# Substitutions in an antibody Fv against a Marinobacter YHS domain

The target was a YHS domain-containing (seleno)protein from Marinobacter.

Target sequence: MGVTWRFASAENRAKFETNPEAYAPVYGGYCAWAVSQGYLAKGDPKHWTVRDGKLYLNYNQDIQDRWLADTENFIRLGNENWPAVLER

Starting Fv, numbered sequentially along each chain (H: heavy, L: light, target residues unprefixed): VH: EVQLVESGGGVVQPGGSLRLSCAASGFTFKNYHMSWIRQAPGKGLEWVSGIASGGGYAYYRDSVKGRFTISRDNSRKTLYLQMNSLRAEDTAVYYCAREARLDIFKFAMDYWGQGTTVTVSS VL: DIVMTQTPLSLPVTPGEPASISCRSNQDIDEDDPFNSLEWYLQKPGQSPRLLIYKASNRFSGVPDRFSGSGAGTDFTLRISRVEAEDVGVYYCMQRSLDSSTFGQGTKVDIK

Modelled complex:
Amino acid sequence: MGVTWRFASAENRAKFETNPEAYAPVYGGYCAWAVSQGYLAKGDPKHWTVRDGKLYLNYNQDIQDRWLADTENFIRLGNENWPAVLER
Amino acid sequence: EVQLVESGGGVVQPGGSLRLSCAASGFTFKNYHMSWIRQAPGKGLEWVSGIASGGGYAYYRDSVKGRFTISRDNSRKTLYLQMNSLRAEDTAVYYCAREARLDIFKFAMDYWGQGTTVTVSS
Amino acid sequence: DIVMTQTPLSLPVTPGEPASISCRSNQDIDEDDPFNSLEWYLQKPGQSPRLLIYKASNRFSGVPDRFSGSGAGTDFTLRISRVEAEDVGVYYCMQRSLDSSTFGQGTKVDIK
Repeated sequence: MGVTWRFASAENRAKFETNPEAYAPVYGGYCAWAVSQGYLAKGDPKHWTVRDGKLYLNYNQDIQDRWLADTENFIRLGNENWPAVLER
Repeated sequence: EVQLVESGGGVVQPGGSLRLSCAASGFTFKNYHMSWIRQAPGKGLEWVSGIASGGGYAYYRDSVKGRFTISRDNSRKTLYLQMNSLRAEDTAVYYCAREARLDIFKFAMDYWGQGTTVTVSS
Repeated sequence: DIVMTQTPLSLPVTPGEPASISCRSNQDIDEDDPFNSLEWYLQKPGQSPRLLIYKASNRFSGVPDRFSGSGAGTDFTLRISRVEAEDVGVYYCMQRSLDSSTFGQGTKVDIK
């Protein structure tokens, strides 16, 4: 458990530090949770997550915690809503 | 023309169930968040529940959590409220409302239906 | 829990005179927070509610310019510069928040 966690975290950190320009935030840097709900909110760089090679931002800690509790579902919903959410 | 038409209200005994429907027309239903609001006889407005445009996330006032379930069918352009374990205090006119984006970050309930009446009495 | 307190609860008015309705929240409403907002609604006798003001001060399309909203933080006001007979009804402020929305008790405006 702890070994897998540390290895995944170290790998993600190294990928980000080696090639930061490849990690442009998804959803134009808007809050990933908000996009999953059909809203727009500013993404906060302090509340970042890298998953499957993509950088996600969230509005604050509470929103990030909500997003992390069901990440796969919120990514699916966000991808369904983006970029159409900009034109509503 | 935008229309929201609620139905499914009626008289039911305490502990009973009802399913409310809200049929939408005249706009792209799947793009709007939706809410249920109620008003007891002679009382003010009370927000009950809301659901995101994609239907993946729903919110409830505390007093109805676990008893009421909001849902939507975007292909049928219909919003639902399943009400179980009904109590006398649930007696009200129930409105559906759509939530439109009026600002890049802000939504508001820009159109409301006419309401359907739920009466819970023994 | 958020509590929205309106004053007065009953407001008899003379047509042509101004009217003001106060709405106070027990928590700050930050309009820069995308999940938090102050709105005003009107329910005319025998009708469904309708939107008047969003984002504390923005008039909704079709609302006459005699209606205006103002305020920040915990204190908000709806003003009618010259009341008309068609303005009778119950006015509600509402705070939108992340997981819920909360209405004030309502202010009944009526011709005296």

All structures, and all verdicts on whether a substitution helped, hurt or preserved binding, were computed rather than measured.

## The heavy-chain loops and CDR-L1

The first step, H:H33R + H:I104Y, gave a much poorer predicted binder, and the starting design was kept. H:His33 in CDR-H1 had rested against Gly38 and Tyr39 in a target loop, while H:Ile104 in CDR-H3 only grazed Tyr30 and Leu40. Both replacements were larger and may have crowded this loop, but the complex could not be modelled reliably enough to tell.

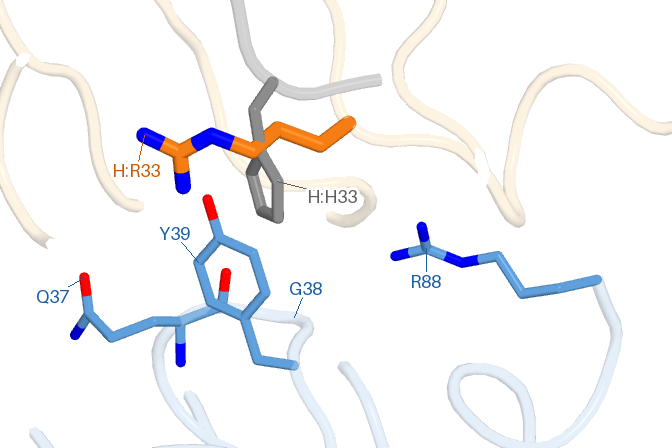
H:H33R is shown near Gly38 and Tyr39, with the old side chain in gray, the new one in orange and the target's residues in blue. The close-ups each come from a single predicted structure, whose polar contacts are dashed; some don't hold up in repeat predictions, and the text doesn't count them.

H:Y59F + L:P34R was also predicted to diminish binding sharply and was dropped. H:Tyr59 in CDR-H2 had been marginal to the interface, whereas L:Pro34 in CDR-L1 lay against the target's Ala41 and Tyr59. No dependable arrangement emerged, though a long, positive arginine plausibly sat badly so near Lys42.

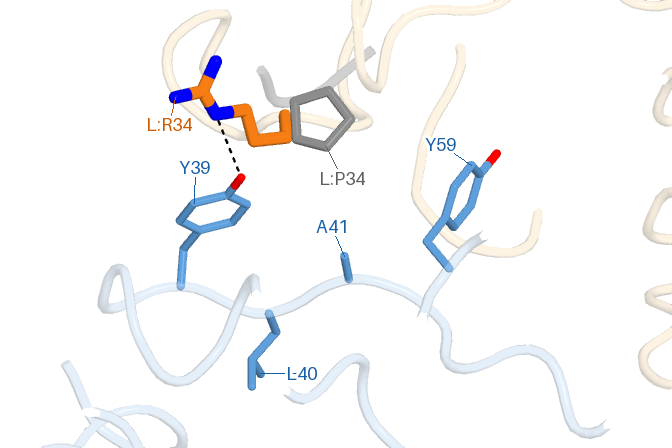
L:P34R is shown with target residues Tyr39, Leu40, Ala41 and Tyr59.

H:A52F + H:F107Y brought a predicted gain and became the best design so far. In CDR-H2, H:Ala52 had touched only Gln37, but the phenylalanine ring also reached Trp33 and Tyr39. In CDR-H3, H:Tyr107 kept its predecessor's packing on Tyr39 and added a hydrogen bond to the Leu40 backbone, something a phenylalanine side chain cannot offer. H:Gly54 and H:Tyr57 gained backbone hydrogen bonds to Gln37, while a few packing contacts elsewhere lapsed. Either substitution could have contributed.

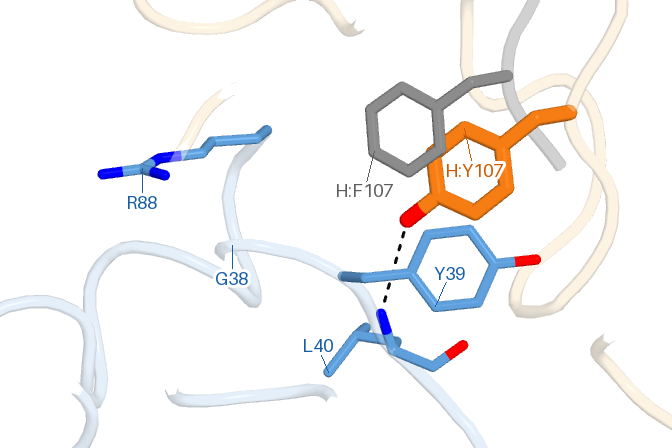
H:F107Y is shown with Gly38, Tyr39 and Leu40.

H:E99I + H:F105Y, both in CDR-H3, was predicted to bind far more tightly and was carried forward. H:Tyr105 covered Tyr30, Leu40, Ala41 and Lys42 just as phenylalanine had, and neither residue at H:99 touched the target consistently. Elsewhere, H:His33 gained a hydrogen bond to the Gly38 backbone, and L:Phe35 picked up Trp33 and Ala34. The substituted residues' own contacts did not explain the gain, though exchanging a charge at the loop's base for a hydrophobic group may have steadied CDR-H3.

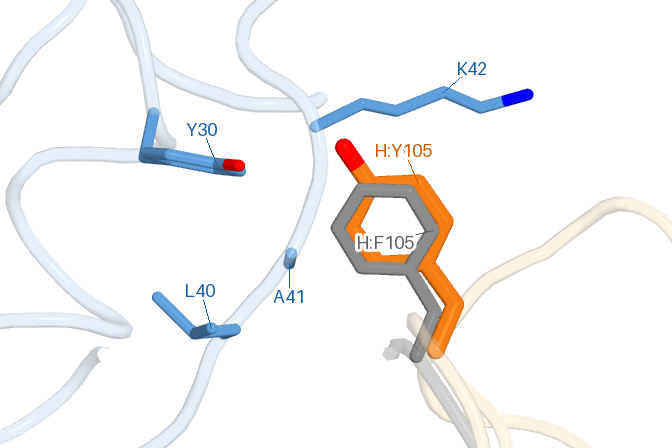
H:F105Y is shown with Tyr30, Leu40, Ala41 and Lys42.

## CDR-H2, CDR-H3 and the light-chain contacts

A large predicted loss followed H:G54S + H:G55F + H:Y57W + L:F35L, which was discarded. L:Phe35 had spanned a mostly hydrophobic patch formed by Trp33, Ala34, Tyr39, Ala41, Tyr59 and Ile63, of which the smaller leucine reached only Tyr39. In CDR-H2, H:Ser54 hydrogen-bonded to Ser36 and Asn81, H:Phe55 met Leu77, and H:Trp57 left Trp33, Gln37 and Arg66 for Phe74. These new contacts apparently could not make up for the uncovered patch and the lost backbone hydrogen bonds to Gln37.

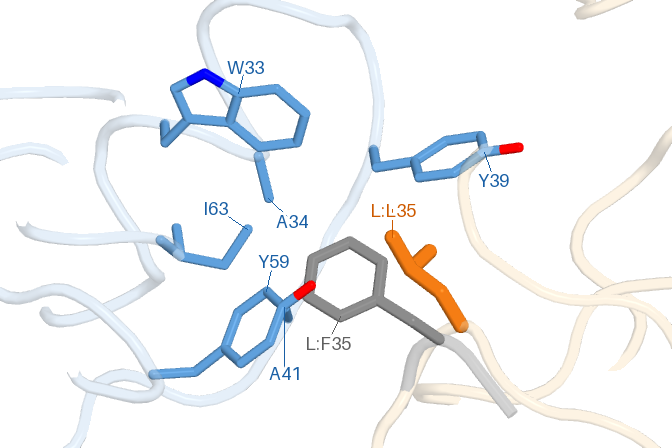
L:F35L is shown with the target's Trp33, Ala34, Tyr39, Ala41, Tyr59 and Ile63.

H:Y105F + L:L98I was predicted to be neutral, so the best design so far stood. H:Phe105 kept the tyrosine's packing partners, and L:Ile98 in CDR-L3 leaned on Trp33 as leucine had. The hydroxyl at H:105 therefore looked dispensable, hinting that the earlier gain owed more to H:E99I, although that substitution was never tried alone.

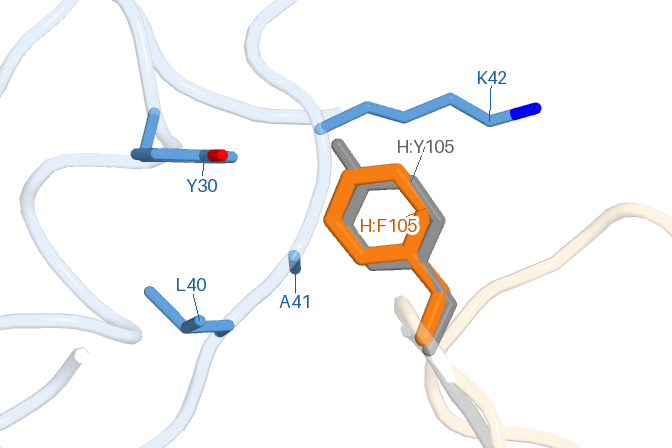
H:Y105F is shown with Tyr30, Leu40, Ala41 and Lys42.

With H:Y57Q + H:Y105W, the Fv was predicted to bind more weakly, and neither change was kept. H:Trp105 still covered the same surface. H:Gln57 held on to Gln37 but lost the tyrosine's packing on Trp33 and its hydrogen bond to Arg66. The contacts thus pointed to H:57, though a cost from the bulkier tryptophan could not be excluded.

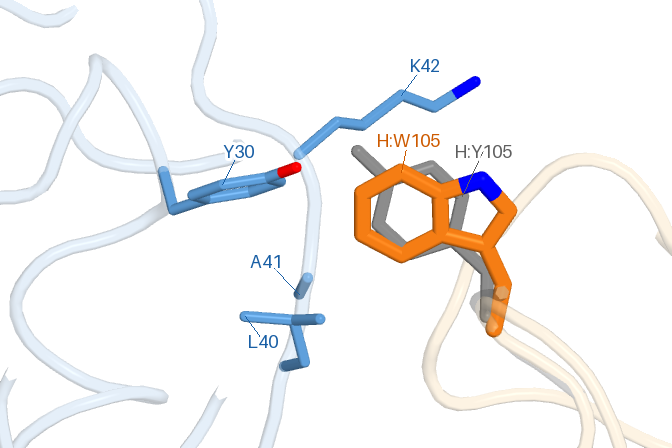
H:Y105W is shown beside Tyr30, Leu40, Ala41 and Lys42.

H:R101N + H:Y105K was predicted to be strongly deleterious and was rejected. H:Arg101 in CDR-H3 had packed on Leu40 and hydrogen-bonded to the backbone of Leu86 and Arg88 at the target's C-terminus; the shorter asparagine engaged only Arg88. H:Lys105 hydrogen-bonded to Tyr30 but gave up Ala41 and Lys42. Losing both the arginine's reach and the ring's flat surface probably outweighed a new salt bridge between L:Asp30 and Lys42.

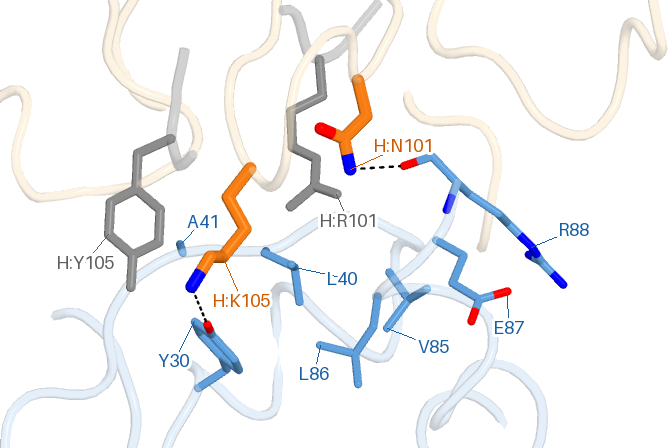
H:R101N + H:Y105K is shown with Tyr30, Leu40, Ala41, Leu86 and Arg88.

H:S53G + H:R101W + H:Y107G + L:P34E yielded a far poorer predicted binder and went no further. H:Ser53 had been peripheral, but the step removed the side chains with which H:Arg101 and H:Tyr107 bonded to the target backbone. It also replaced L:Pro34, by then in contact with Tyr39, Ala41, Lys42 and Tyr59. Without a credible model of the complex, the glutamate's effect could not be separated from the rest.

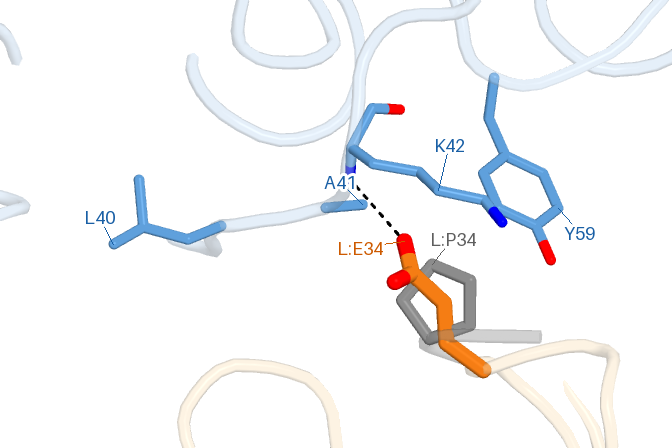
L:P34E is shown with the target's Leu40, Ala41, Lys42 and Tyr59.

## CDR-H2 and CDR-L1 around Gln37 and Tyr59

For H:F52M + L:D33V, the prediction was much weaker binding, and the pair was set aside. H:Met52 still touched Gln37 and Tyr39, and L:Val33 still touched the target's Tyr59, so the direct contacts explained little. However, H:His33 lost its hydrogen bond to Gly38, and L:Pro34 lost Tyr39 and Lys42. A flexible methionine or a branched, nonpolar valine may have positioned these neighbours less well.

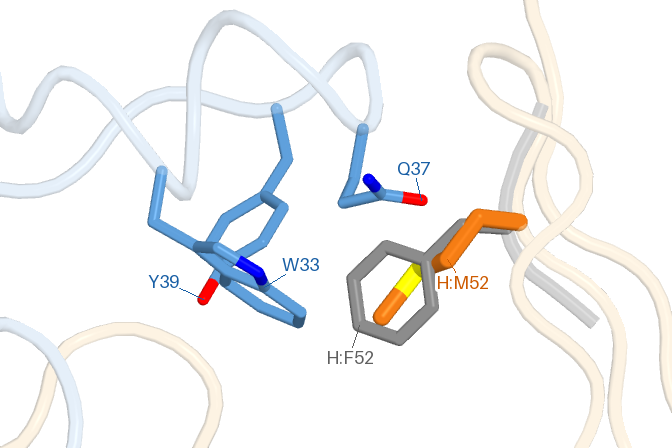
H:F52M is shown with Trp33, Gln37 and Tyr39.

H:H33V + L:I29V + L:P34D + L:S37G was predicted to boost binding and became the new best design so far. L:Asp34 kept the proline's contacts and added a salt bridge with Lys42, a hydrogen bond to that residue's backbone, and another from its own backbone to Tyr59. A short acidic side chain beside a lysine was the likeliest source of the gain, though it was not isolated. H:Val33 stayed on Tyr39 without the histidine's bond to Gly38, and H:Ser53 gained a backbone hydrogen bond with Gln37. Positions L:29 and L:37 made no lasting contact before or after.

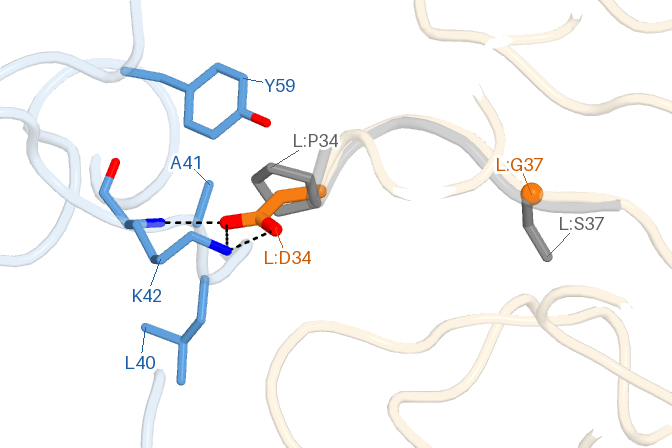
L:P34D + L:S37G is shown with the target's Leu40, Ala41, Lys42 and Tyr59.

H:F52N + H:S53N produced a large predicted loss and was not retained. H:Asn52 touched Gln37 but no longer reached Tyr39, while H:Asn53 bonded to Gly38 and Asn81 instead of Gln37. H:Gly54 and H:Tyr57 lost their backbone bonds to Gln37 too, and the tyrosine moved from Trp33 toward Asp70, Phe74 and Leu77. As in the H:G54S step, CDR-H2 seemed to have slipped out of register, with new contacts offering poor compensation.

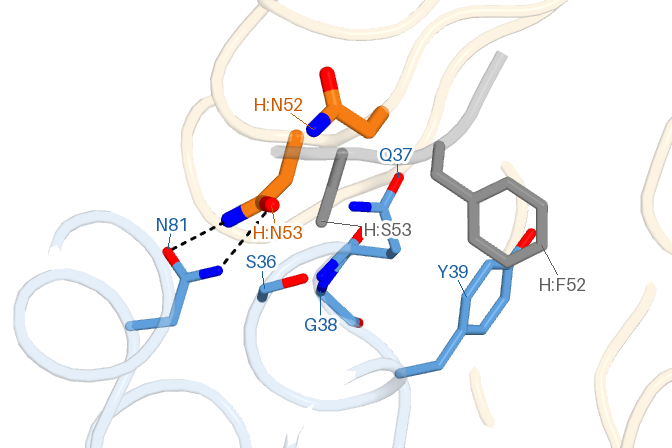
H:F52N + H:S53N is shown with Ser36, Gln37, Gly38, Tyr39 and Asn81.

## CDR-L3 and the surrounding loops

H:Y32I + L:L98V left predicted binding essentially unchanged and was not adopted. H:Tyr32 in CDR-H1 had only brushed Arg88, so isoleucine's lack of contact forfeited little. L:Val98 gave up the leucine's contact with Arg66 but stayed on Trp33. Together with L:L98I, this suggested that a modest aliphatic side chain was enough here.

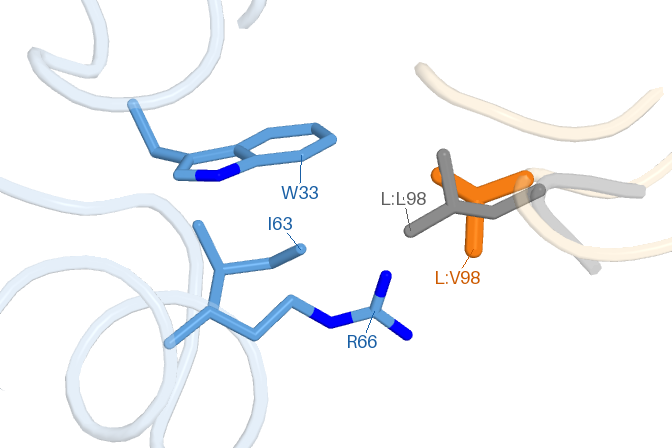
L:L98V is shown with Trp33, Ile63 and Arg66.

H:D103Y + H:Y107L + L:F35I + L:D99F was predicted to bind far more weakly and was dropped. H:Asp103 had no stable target contact, but the other substitutions removed the tyrosine bonded to Leu40, the ring covering the hydrophobic patch, and the salt bridge from L:Asp99 to Arg66. The variant could not be placed on the target with confidence, and any of these losses might have been responsible.

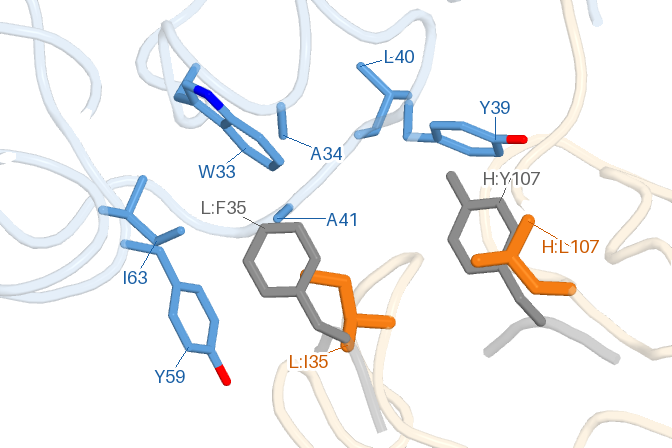
H:Y107L + L:F35I is shown with the target's Trp33, Tyr39, Leu40, Tyr59 and Ile63.

Another steep predicted loss came with H:N31S + H:G56S + L:D33S + L:L98W, leaving the best design so far in place. H:Asn31 and H:Gly56 had scarcely met the target, whereas L:Asp33 lay on Tyr59 and L:Leu98 on Trp33 and Arg66. No trustworthy complex resulted. Tryptophan may have been too bulky for a site that accepted leucine, isoleucine and valine, or the aspartate may have been missed.

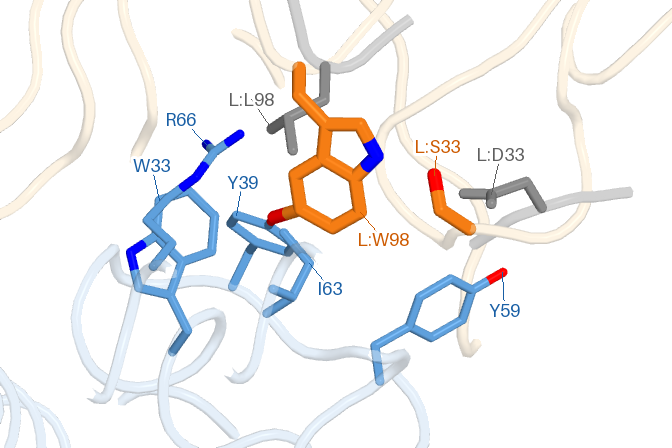
L:D33S + L:L98W is shown with the target's Trp33, Tyr59, Ile63 and Arg66.

H:K30V + L:D33I was predicted to diminish binding greatly and was rejected. Position H:30 remained at the fringe, and L:Ile33 packed on Tyr59 as aspartate had. The losses lay elsewhere: H:Val33 left Tyr39, H:Ser53 lost its bond to Gln37, and H:Arg101 lost one to Val85. The cause was unclear, but every step replacing L:Asp33 had fared badly, suggesting that it helped to shape CDR-L1.

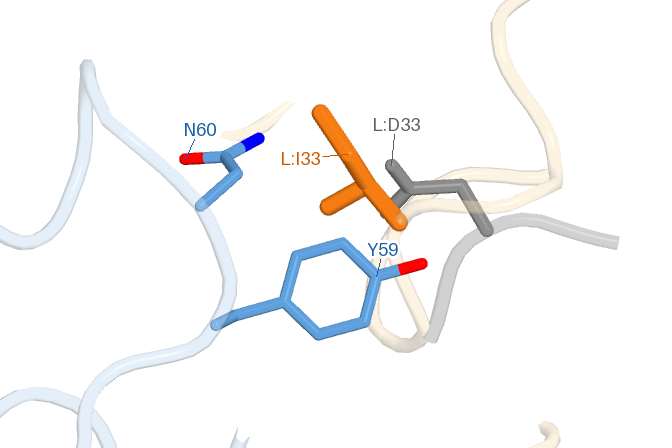
L:D33I is shown with the target's Tyr59 and Asn60.

H:F52S + H:L102Q + L:L98W + L:D99Y was a much poorer predicted binder and was discarded. H:Leu102 had merely skimmed Arg88. The other changes took away the ring against Gln37 and Tyr39, removed the charge paired with Arg66, and put adjacent bulky aromatics into CDR-L3. With no reliable bound structure, the loss could not be assigned to any one of them.

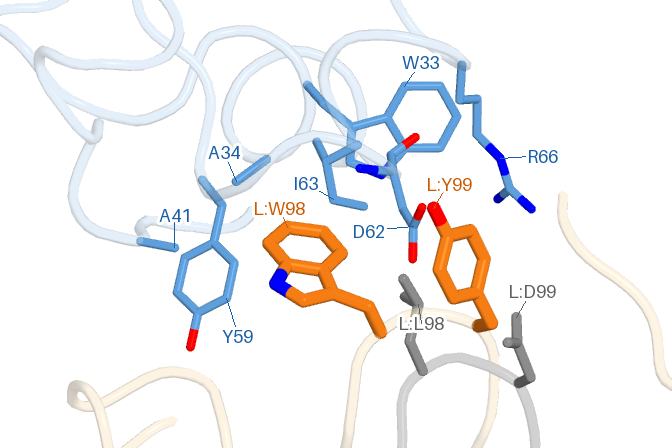
L:L98W + L:D99Y is shown with Trp33, Asp62, Ile63 and Arg66.

## The resulting interface

The best design overall carried H:H33V + H:A52F + H:E99I + H:F105Y + H:F107Y + L:I29V + L:P34D + L:S37G. It was a far better predicted binder than the start, with a confidently modelled interface.

Final sequence: VH: EVQLVESGGGVVQPGGSLRLSCAASGFTFKNYVMSWIRQAPGKGLEWVSGIFSGGGYAYYRDSVKGRFTISRDNSRKTLYLQMNSLRAEDTAVYYCARIARLDIYKYAMDYWGQGTTVTVSS VL: DIVMTQTPLSLPVTPGEPASISCRSNQDVDEDDDFNGLEWYLQKPGQSPRLLIYKASNRFSGVPDRFSGSGAGTDFTLRISRVEAEDVGVYYCMQRSLDSSTFGQGTKVDIK

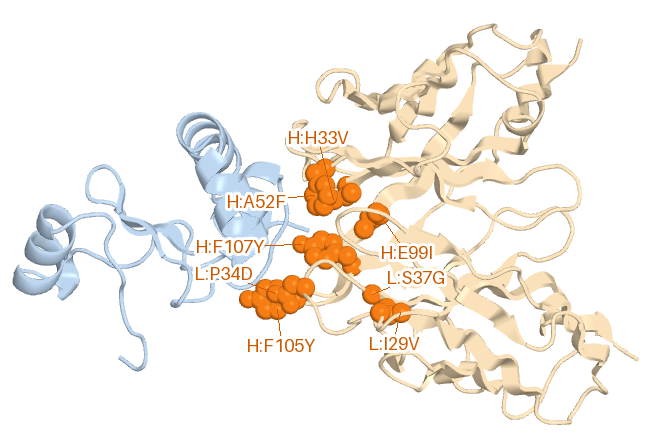
The whole final complex is shown with the target in pale blue, the binder in pale orange and the side chains that differ from the start as orange spheres.

For this target, the predictions favored aromatic rings on and around the Tyr39–Lys42 loop: L:Phe35 across the hydrophobic patch, H:Phe52 against Gln37 and Tyr39, H:Tyr107 bonded to the Leu40 backbone, and tyrosine or phenylalanine at H:105. They also favored a CDR-H2 that kept H:Ser53, H:Gly54 and H:Tyr57 and their backbone bonds to Gln37.

Among charged residues, the preferred pattern was L:Asp34 paired with Lys42, L:Asp99 paired with Arg66, L:Asp33 retained beside Tyr59, and H:Arg101 reaching the C-terminal backbone despite the like charge of Arg88. A modest aliphatic residue suited L:98, and isoleucine at H:99 accompanied the largest predicted gain without steadily touching the target.

The predictions disfavored replacing the key rings with nonaromatic side chains, arginine at H:33 or L:34, bulky aromatics in CDR-L3, and trading the Gln37 backbone bonds for peripheral contacts. Because every step combined substitutions, each of these position-level preferences remained an inference.